# Side-chain swaps in a nanobody against Pathogenicity locus

The nanobody (VHH) covered a helical face of the target, the Pathogenicity locus protein, and the loops beside it. This surface ran from an acidic patch across small and nonpolar side chains to a histidine and an arginine.

Target sequence: MDKNKSKNTDLESVPGVGKNIAQDLRDMGINRVDELKGQDPEDMYARLTILRGRHIDRCMLYVFRCAVYYASNDKHDPELLKWWNWKDI

Starting nanobody: EVQLVESGGGLVQAGGSLRLSCAASGFTFSGKTMYWYRQAPGKQRVVVASITSKWRPAYSNSVKGRFTISRDNAKNTVYLQMNSLKPEDTAVYYCARDESSGYNDADHWGQGTQVTVSS

This is the structural model for those sequences.
Amino acid sequence: MDKNKSKNTDLESVPGVGKNIAQDLRDMGINRVDELKGQDPEDMYARLTILRGRHIDRCMLYVFRCAVYYASNDKHDPELLKWWNWKDI
Amino acid sequence: EVQLVESGGGLVQAGGSLRLSCAASGFTFSGKTMYWYRQAPGKQRVVVASITSKWRPAYSNSVKGRFTISRDNAKNTVYLQMNSLKPEDTAVYYCARDESSGYNDADHWGQGTQVTVSS
């Protein structure tokens, strides 16, 4: 059900990514789940901060770390799908 | 204690250049994304440049092409080279680290350095 579609289309299928964060990703030019592969979460967080012109809660960095992990792997450790487990790595 | 000390500001004619420095201490500088913010009178602080722990810079559209952020991890220092300065660049400039940039109190920001660009 979610194999090929979640890799290629719906950003909201990514753990921790709802409609607001999916829009943040689209505003940065990331429109599909497979486009997260190869991204650097620190760079994504810095780019979003610049784009919005203001501080972005650091939890967004943790969400980006989780999102890149999700998109970059076919199989996932369930604990690594919890974005709060990606703090300060 | 975290300290961020900005310097290098001043009065400059439009079209001129300044180089800002930010000496950092009290944290692991090499592992942090560093930012330059500015605050014009009566306005909120806004970010104008960032540089990641992997030396990747990013700039707001208002300064892209004119400002260059750099870092020297051996000196725990971040720099902002400002060229082709315009009167709208007049502001107090602050550096920030990625963890503290969301705080508004004086314990998380330095005094900043004033840049004034005359037309």
């Amino acid at each position: 059900m979610d194999k090929n579609k979640s890799k290629n289309t719906d950003l909201e299928s990514v753990p921790g990514v709802g409609k607001n964060i999916a829009q943040d990703l689209r505003d940065m030019g990331i429109n599909r789940v497979d486009e997260l592969k190869g991204q650097d979460p620190e760079d994504m967080y810095a780019r979003l901060t610049i784009l919005r012109g203001r501080h972005i809660d650091r939890c967004m960095l943790y969400v980006f770390r989780c999102a890149v992990y999700y998109a970059s792997n076919d199989k996932h450790d369930p604990e690594l799908l919890k974005w709060w487990n990606w703090k300060d790595i | 204690e975290v300290q961020l000390v900005e310097s290098g500001g001043g009065l400059v004619q439009a079209g001129g250049s300044l180089r800002l420095s930010c000496a950092a201490s009290g944290f692991t500088f090499s592992g942090k994304t560093m930012y330059w913010y500015r605050q014009a009178p009566g306005k909120q602080r806004v970010v104008v440049a960032s540089i990641t722990s992997k030396w990747r810079p990013a700039y707001s559209n208002s300064v892209k092409g004119r400002f260059t952020i750099s870092r020297d991890n051996a000196k725990n220092t971040v720099y902002l080279q400002m060229n082709s300065l315009k009167p709208e660049d007049t502001a107090v400039y602050y550096c920030a680290r990625d963890e503290s940039s969301g705080y508004n109190d004086a314990d998380h920001w330095g005094q900043g350095t004033q840049v004034t660009v005359s037309s």

All structures and effects on binding described here were computed, not measured. Numbering is sequential along each chain and follows no antibody scheme. Target residues are marked as such, and all others are the binder's. Each trial was built on, and compared with, the best design so far.

## Contacts across the three CDRs

Trial 1 combined Y35F, T52I and E99F, and predicted binding was greatly reduced. Y35 in CDR1 had rested on target T49, T52 in CDR2 on target E42, and E99 in CDR3 on target R58. Each swap removed a polar group, perhaps unsuitably for these polar partners, but the variant had no reliable pose to show its contacts.

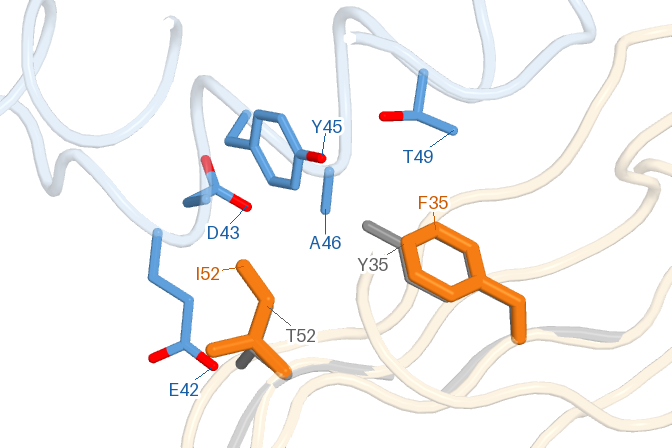
T52I and Y35F on the earlier pose near target E42 and T49, with old side chains gray, new ones orange and target residues blue. Only one of the repeated predictions is pictured each time, with dashes for its possible hydrogen bonds; a bond that most other predictions lack is treated as absent in the text.

In trial 2, Y35P, S101V and G102A came out far behind in the prediction. Valine lacks the hydroxyl of S101, which had hydrogen-bonded to target H55, and proline may have distorted the strand at position 35. G102 had only grazed target H55. The new contacts were uncertain.

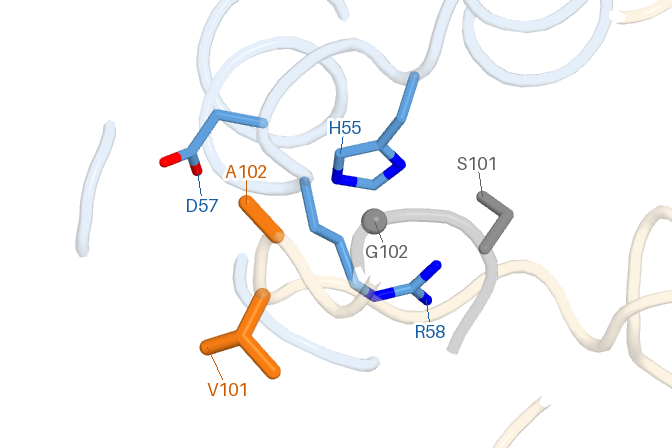
S101V and G102A on the earlier pose, with target H55, D57 and R58.

The swaps of trial 3, T52R, E99W and S101Q, were predicted to impair binding severely. They enlarged side chains already touching target E42, R58 and H55, respectively, so crowding was plausible, although the complex could not be modelled dependably.

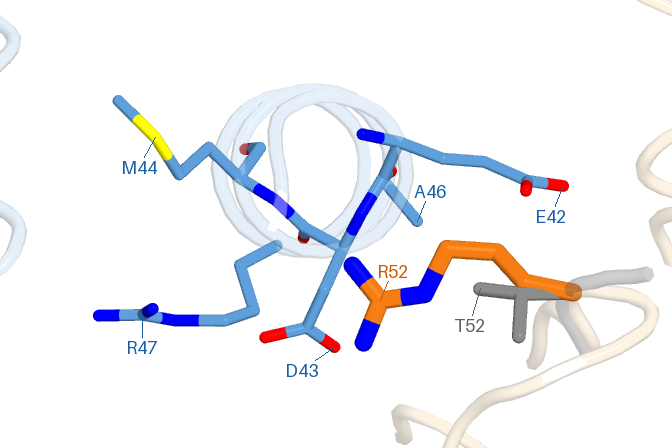
T52R on the earlier pose, with target E42, D43 and R47.

## The rim and the charged patches

Trial 4 introduced G31I, S100Y, N104S and A106Y, leaving predicted binding essentially unchanged. None of the original residues had held a steady contact. Afterwards I31 merely brushed target E42 and Y100 target R58, so the added bulk apparently buried little surface.

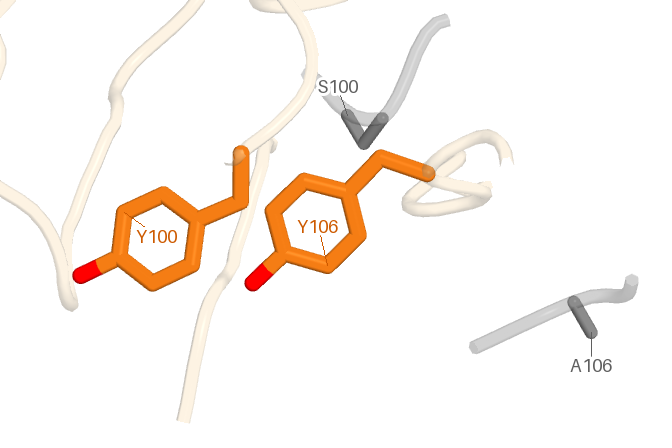
S100Y and A106Y, with the old binder overlaid on the new pose and no target residue close enough to draw.

With G102N alone, trial 5 came out about level in the prediction. This CDR3 position traded a marginal contact with target H55 for equally marginal ones with target D57 and C59, while E99 ceased to lean on target R58.

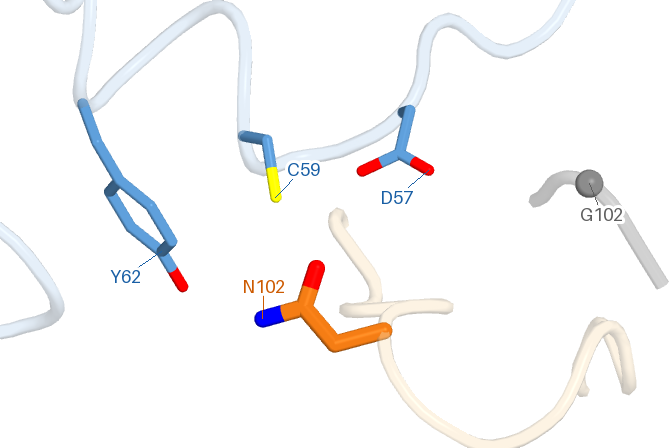
G102N near target D57, C59 and Y62, with the old binder overlaid on the new pose.

Trial 6 paired Y35H with S53R, and predicted binding fell sharply. The ring against target T49 became smaller and more polar, and a long arginine replaced the serine hydrogen-bonded to target E42. Arginine complements that glutamate in charge, yet no credible pose emerged, and neither swap could be singled out.

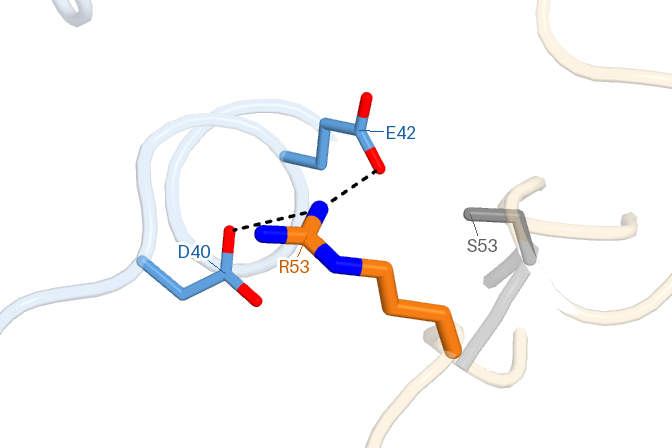
S53R beside target D40 and E42.

Y59F, D98Y and S101G put trial 7 far behind in the prediction. Y59 had hardly reached target I50, whereas D98 had formed a salt bridge with target R58 and S101 a hydrogen bond with target H55. Removing the charge and hydroxyl may have loosened CDR3, though the variant's placement was unresolved.

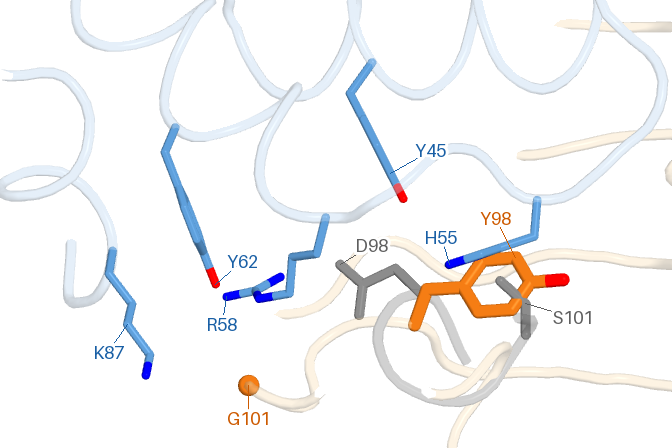
D98Y and S101G with target Y45, H55 and R58.

Trial 8 altered CDR2 through S50Y, T52R, K54T and R56F, which were predicted to impair binding greatly. Small residues against target I50 and E42 became bulky, while positive charges facing target D40 and D43 disappeared, including that of the K54 salt bridge. Without a trustworthy pose, crowding and lost attraction both remained possible causes.

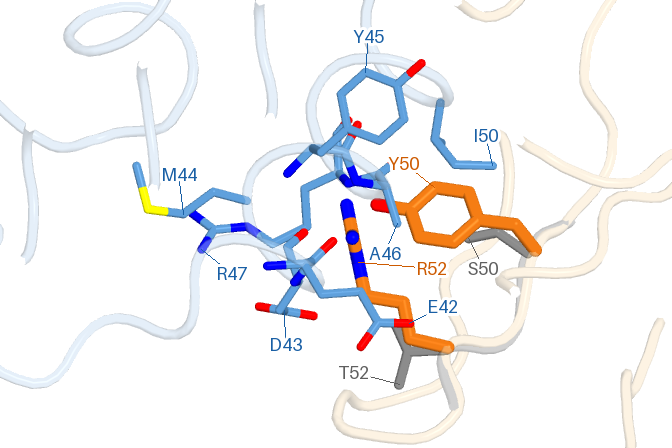
T52R and S50Y on the earlier pose, with target E42, D43 and I50.

In trial 9, D98E and S101L reduced predicted binding. Glutamate kept the charge that had paired with target R58 but lengthened its reach, and leucine's side chain could not hydrogen-bond to target H55. The resulting geometry was uncertain, and the starting nanobody remained the best design so far.

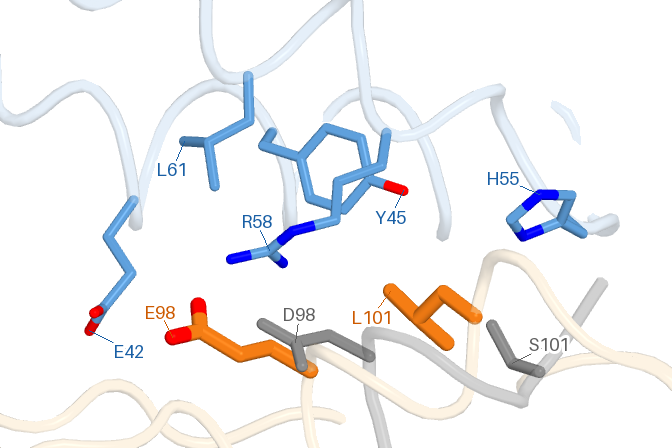
D98E and S101L with target Y45, H55 and R58.

## The helical face and its flanks

Trial 10 made the single swap T33I, which was predicted to improve binding. Threonine had hydrogen-bonded to target E42, whereas isoleucine lay against both target E42 and Y45. Nonpolar contact with the tyrosine seemed to outweigh the lost bond. Elsewhere, K32 no longer sat near the like charge of target R58, and E99 lost its packing there. The swap was kept.

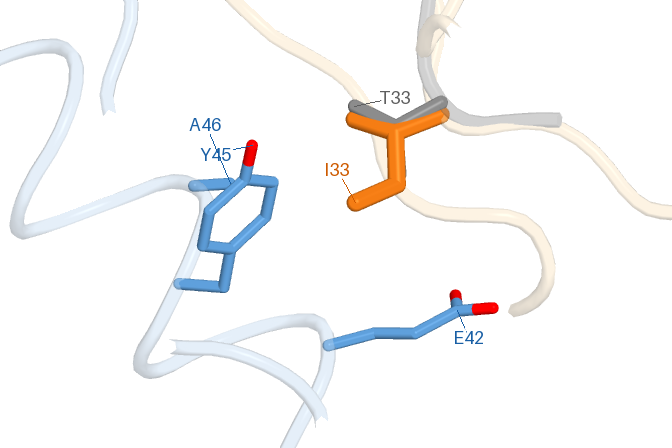
T33I with target E42, Y45 and A46.

Trial 11 added G31K, K54R, A58S and D107L and came out ahead in the prediction. K54 had by then been only loosely touching target D40, and R54 restored a salt bridge. L107 settled against target H55, where aspartate had made no lasting contact. Position 31 stayed marginal at target E42, as did position 58 along the helix. The salt bridge and leucine were the likeliest contributors, though neither was isolated. All four swaps were carried forward.

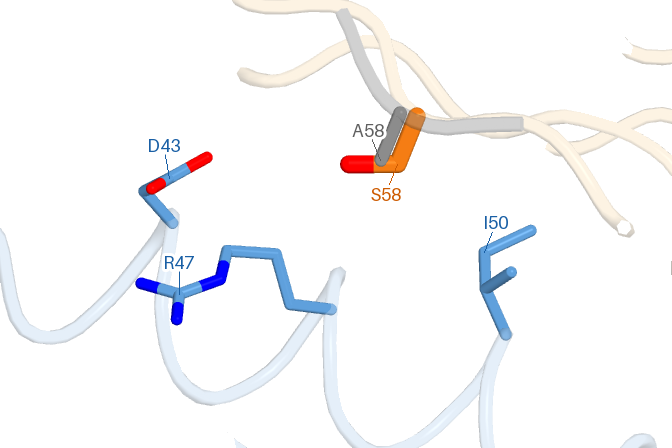
A58S with target D43, R47 and I50.

After S50L, T52N and S58D in trial 12, predicted binding was much reduced. L50 extended the contact at target I50 to target A46 and T49, N52 hydrogen-bonded to target D43 where threonine had simply packed, and D58 turned a faint contact with target R47 into a salt bridge. D105 also gained a hydrogen bond to target H55. However, Y35 lost its seat on target T49, possibly displaced by the leucine. The added contacts were thus a poor guide to the outcome.

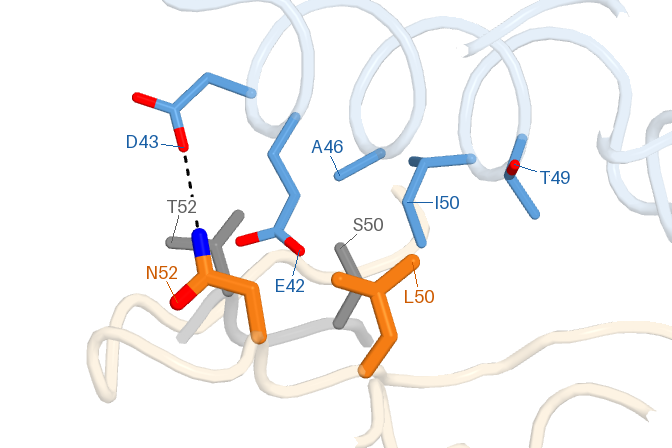
S50L and T52N with target E42, D43, A46, T49 and I50.

Trial 13, carrying S53N and L107S, came out behind in the prediction. N53 lost the backbone and side-chain hydrogen bonding of serine to target E42, and the short S107 no longer reached target H55. Either loss could have been responsible, and neither swap was kept.

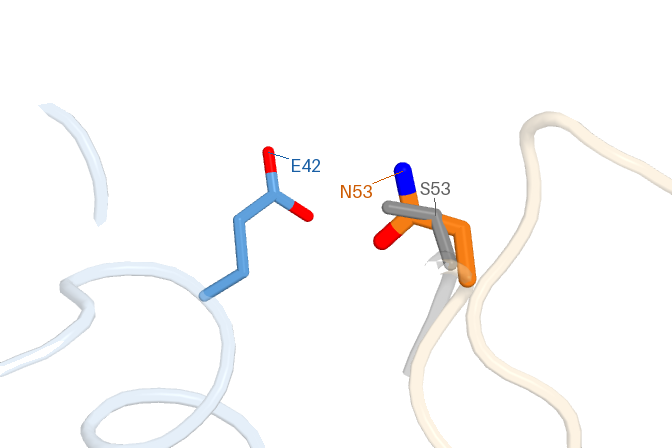
S53N beside target E42.

## CDR3 and the target's loops

S100V in trial 14 left predicted binding about the same and was not retained. Serine had only skimmed target R58 and D88, and valine made no persistent contact, so little appeared to be at stake.

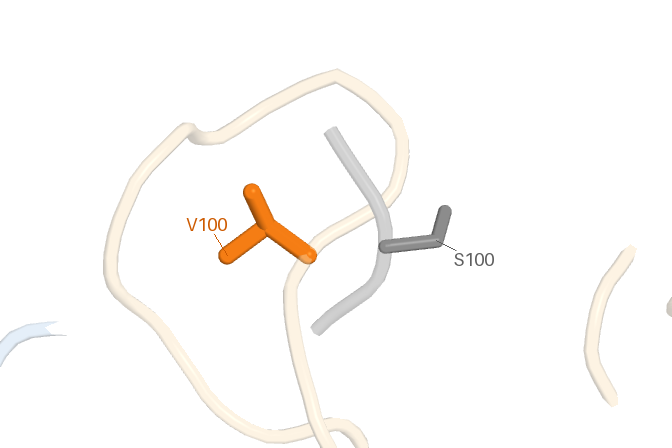
S100V, with the old binder overlaid on the new pose and no target residue within drawing range.

Trial 15 combined E99K, S100V and A106G, and predicted binding was improved. Position 99 went from a backbone hydrogen bond with target R58 to a glancing contact, V100 stayed clear of the target, and G106 came just within reach of target H55. Meanwhile, D98 gained packing and a hydrogen bond with target Y45, and S101 hydrogen-bonded to target Y62. This suggested that CDR3 had resettled as a whole. All three swaps were retained.

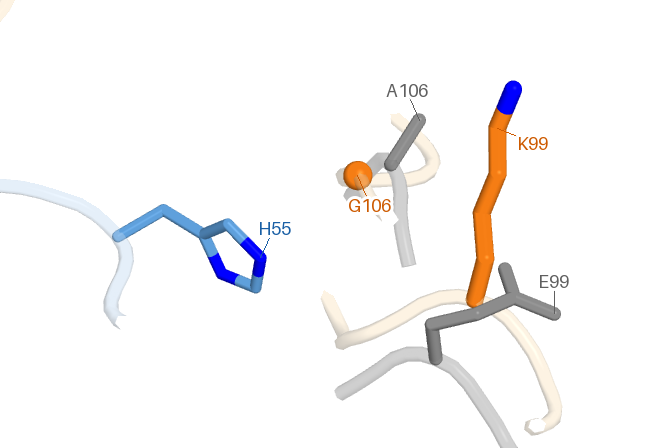
E99K and A106G with target H55.

## CDR1 and CDR2 around the acidic patch

In trial 16, K32S and P57T were predicted to improve binding, and both were carried forward. Neither position touched the target steadily before or after, and S101 lost its hold on target Y62. The contacts did not explain the gain.

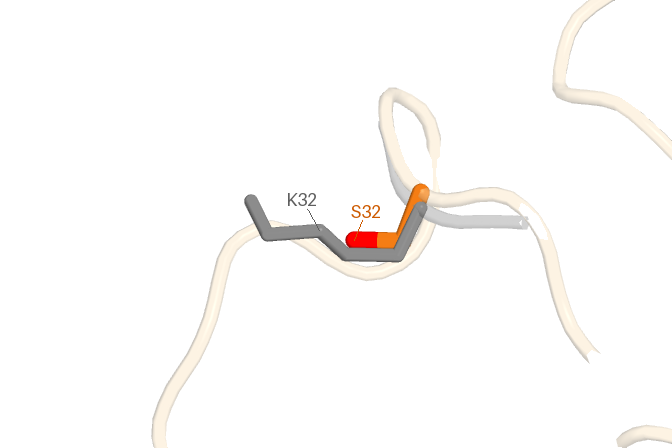
K32S, with no target residue near enough to show.

Trial 17 brought S32T, R54S and S58A, with predicted binding roughly unchanged. S54 replaced the salt bridge to target D40 with a hydrogen bond, A58 lay against target I50 as serine had, and position 32 remained out of contact. A neutral polar partner for target D40 therefore seemed adequate in this setting. The swaps were not adopted.

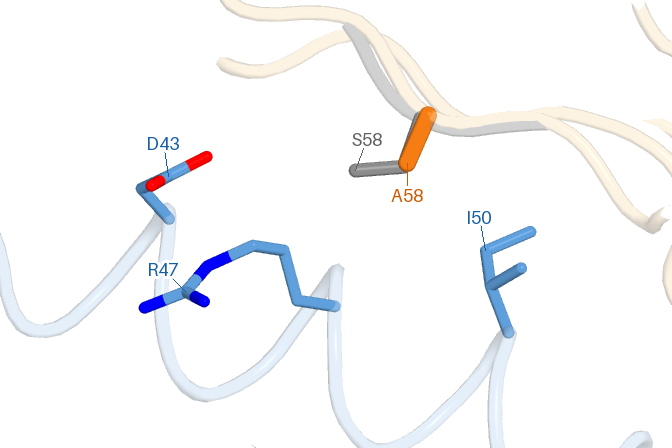
S58A with target D43, R47 and I50.

Trial 18 tested S53A, which came out about even in the prediction and was not kept. Alanine gave up the hydrogen bonding to target E42 and retained only a light touch. Those bonds thus appeared dispensable here, suggesting that the setback in trial 13 arose from asparagine's larger size or the loss of L107.

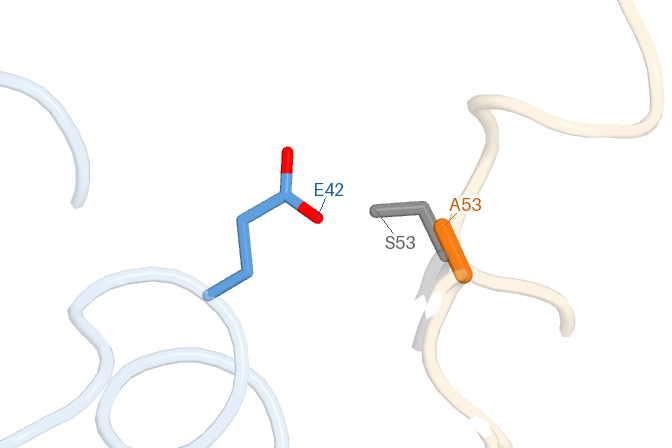
S53A beside target E42.

## The interface as a whole

The best design overall came from trial 16 and was far ahead of the start in the prediction. It carried G31K, K32S, T33I, K54R, P57T, A58S, E99K, S100V, A106G and D107L.

Final nanobody: EVQLVESGGGLVQAGGSLRLSCAASGFTFSKSIMYWYRQAPGKQRVVVASITSRWRTSYSNSVKGRFTISRDNAKNTVYLQMNSLKPEDTAVYYCARDKVSGYNDGLHWGQGTQVTVSS

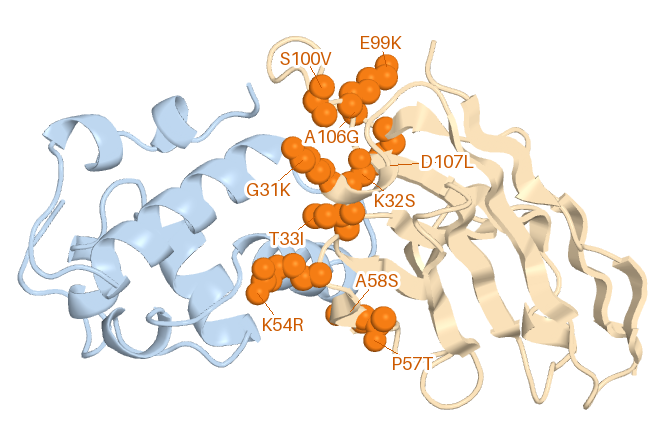
The final complex, with the target pale blue, the binder pale orange and side chains that differ from the start as orange spheres.

Along the target helix, the predictions favored a nonpolar I33 against target E42 and Y45, the only gain traced to a single swap. Beside it, aromatic Y35 covered target T49, framework V47 met target T49, I50 and G53, and small residues at 50 and 58 fitted against target I50. At the acidic patch, they favored compact side chains at 52 and 53 and a positive or hydrogen-bonding partner for target D40 at 54.

On the other flank, the favored design kept the short, acidic D98 against target Y45 and R58, with V100 also contacting that arginine in the final model. Nonpolar L107 lay on target H55, to which Y37 and D105 hydrogen-bonded.

The predictions disfavored every combination that replaced Y35, T52 or D98 or enlarged position 50 or 53, although none of those swaps was tested alone. Overall, they favored modest nonpolar contact at target Y45 and H55 over added bulk in the middle of the helical face.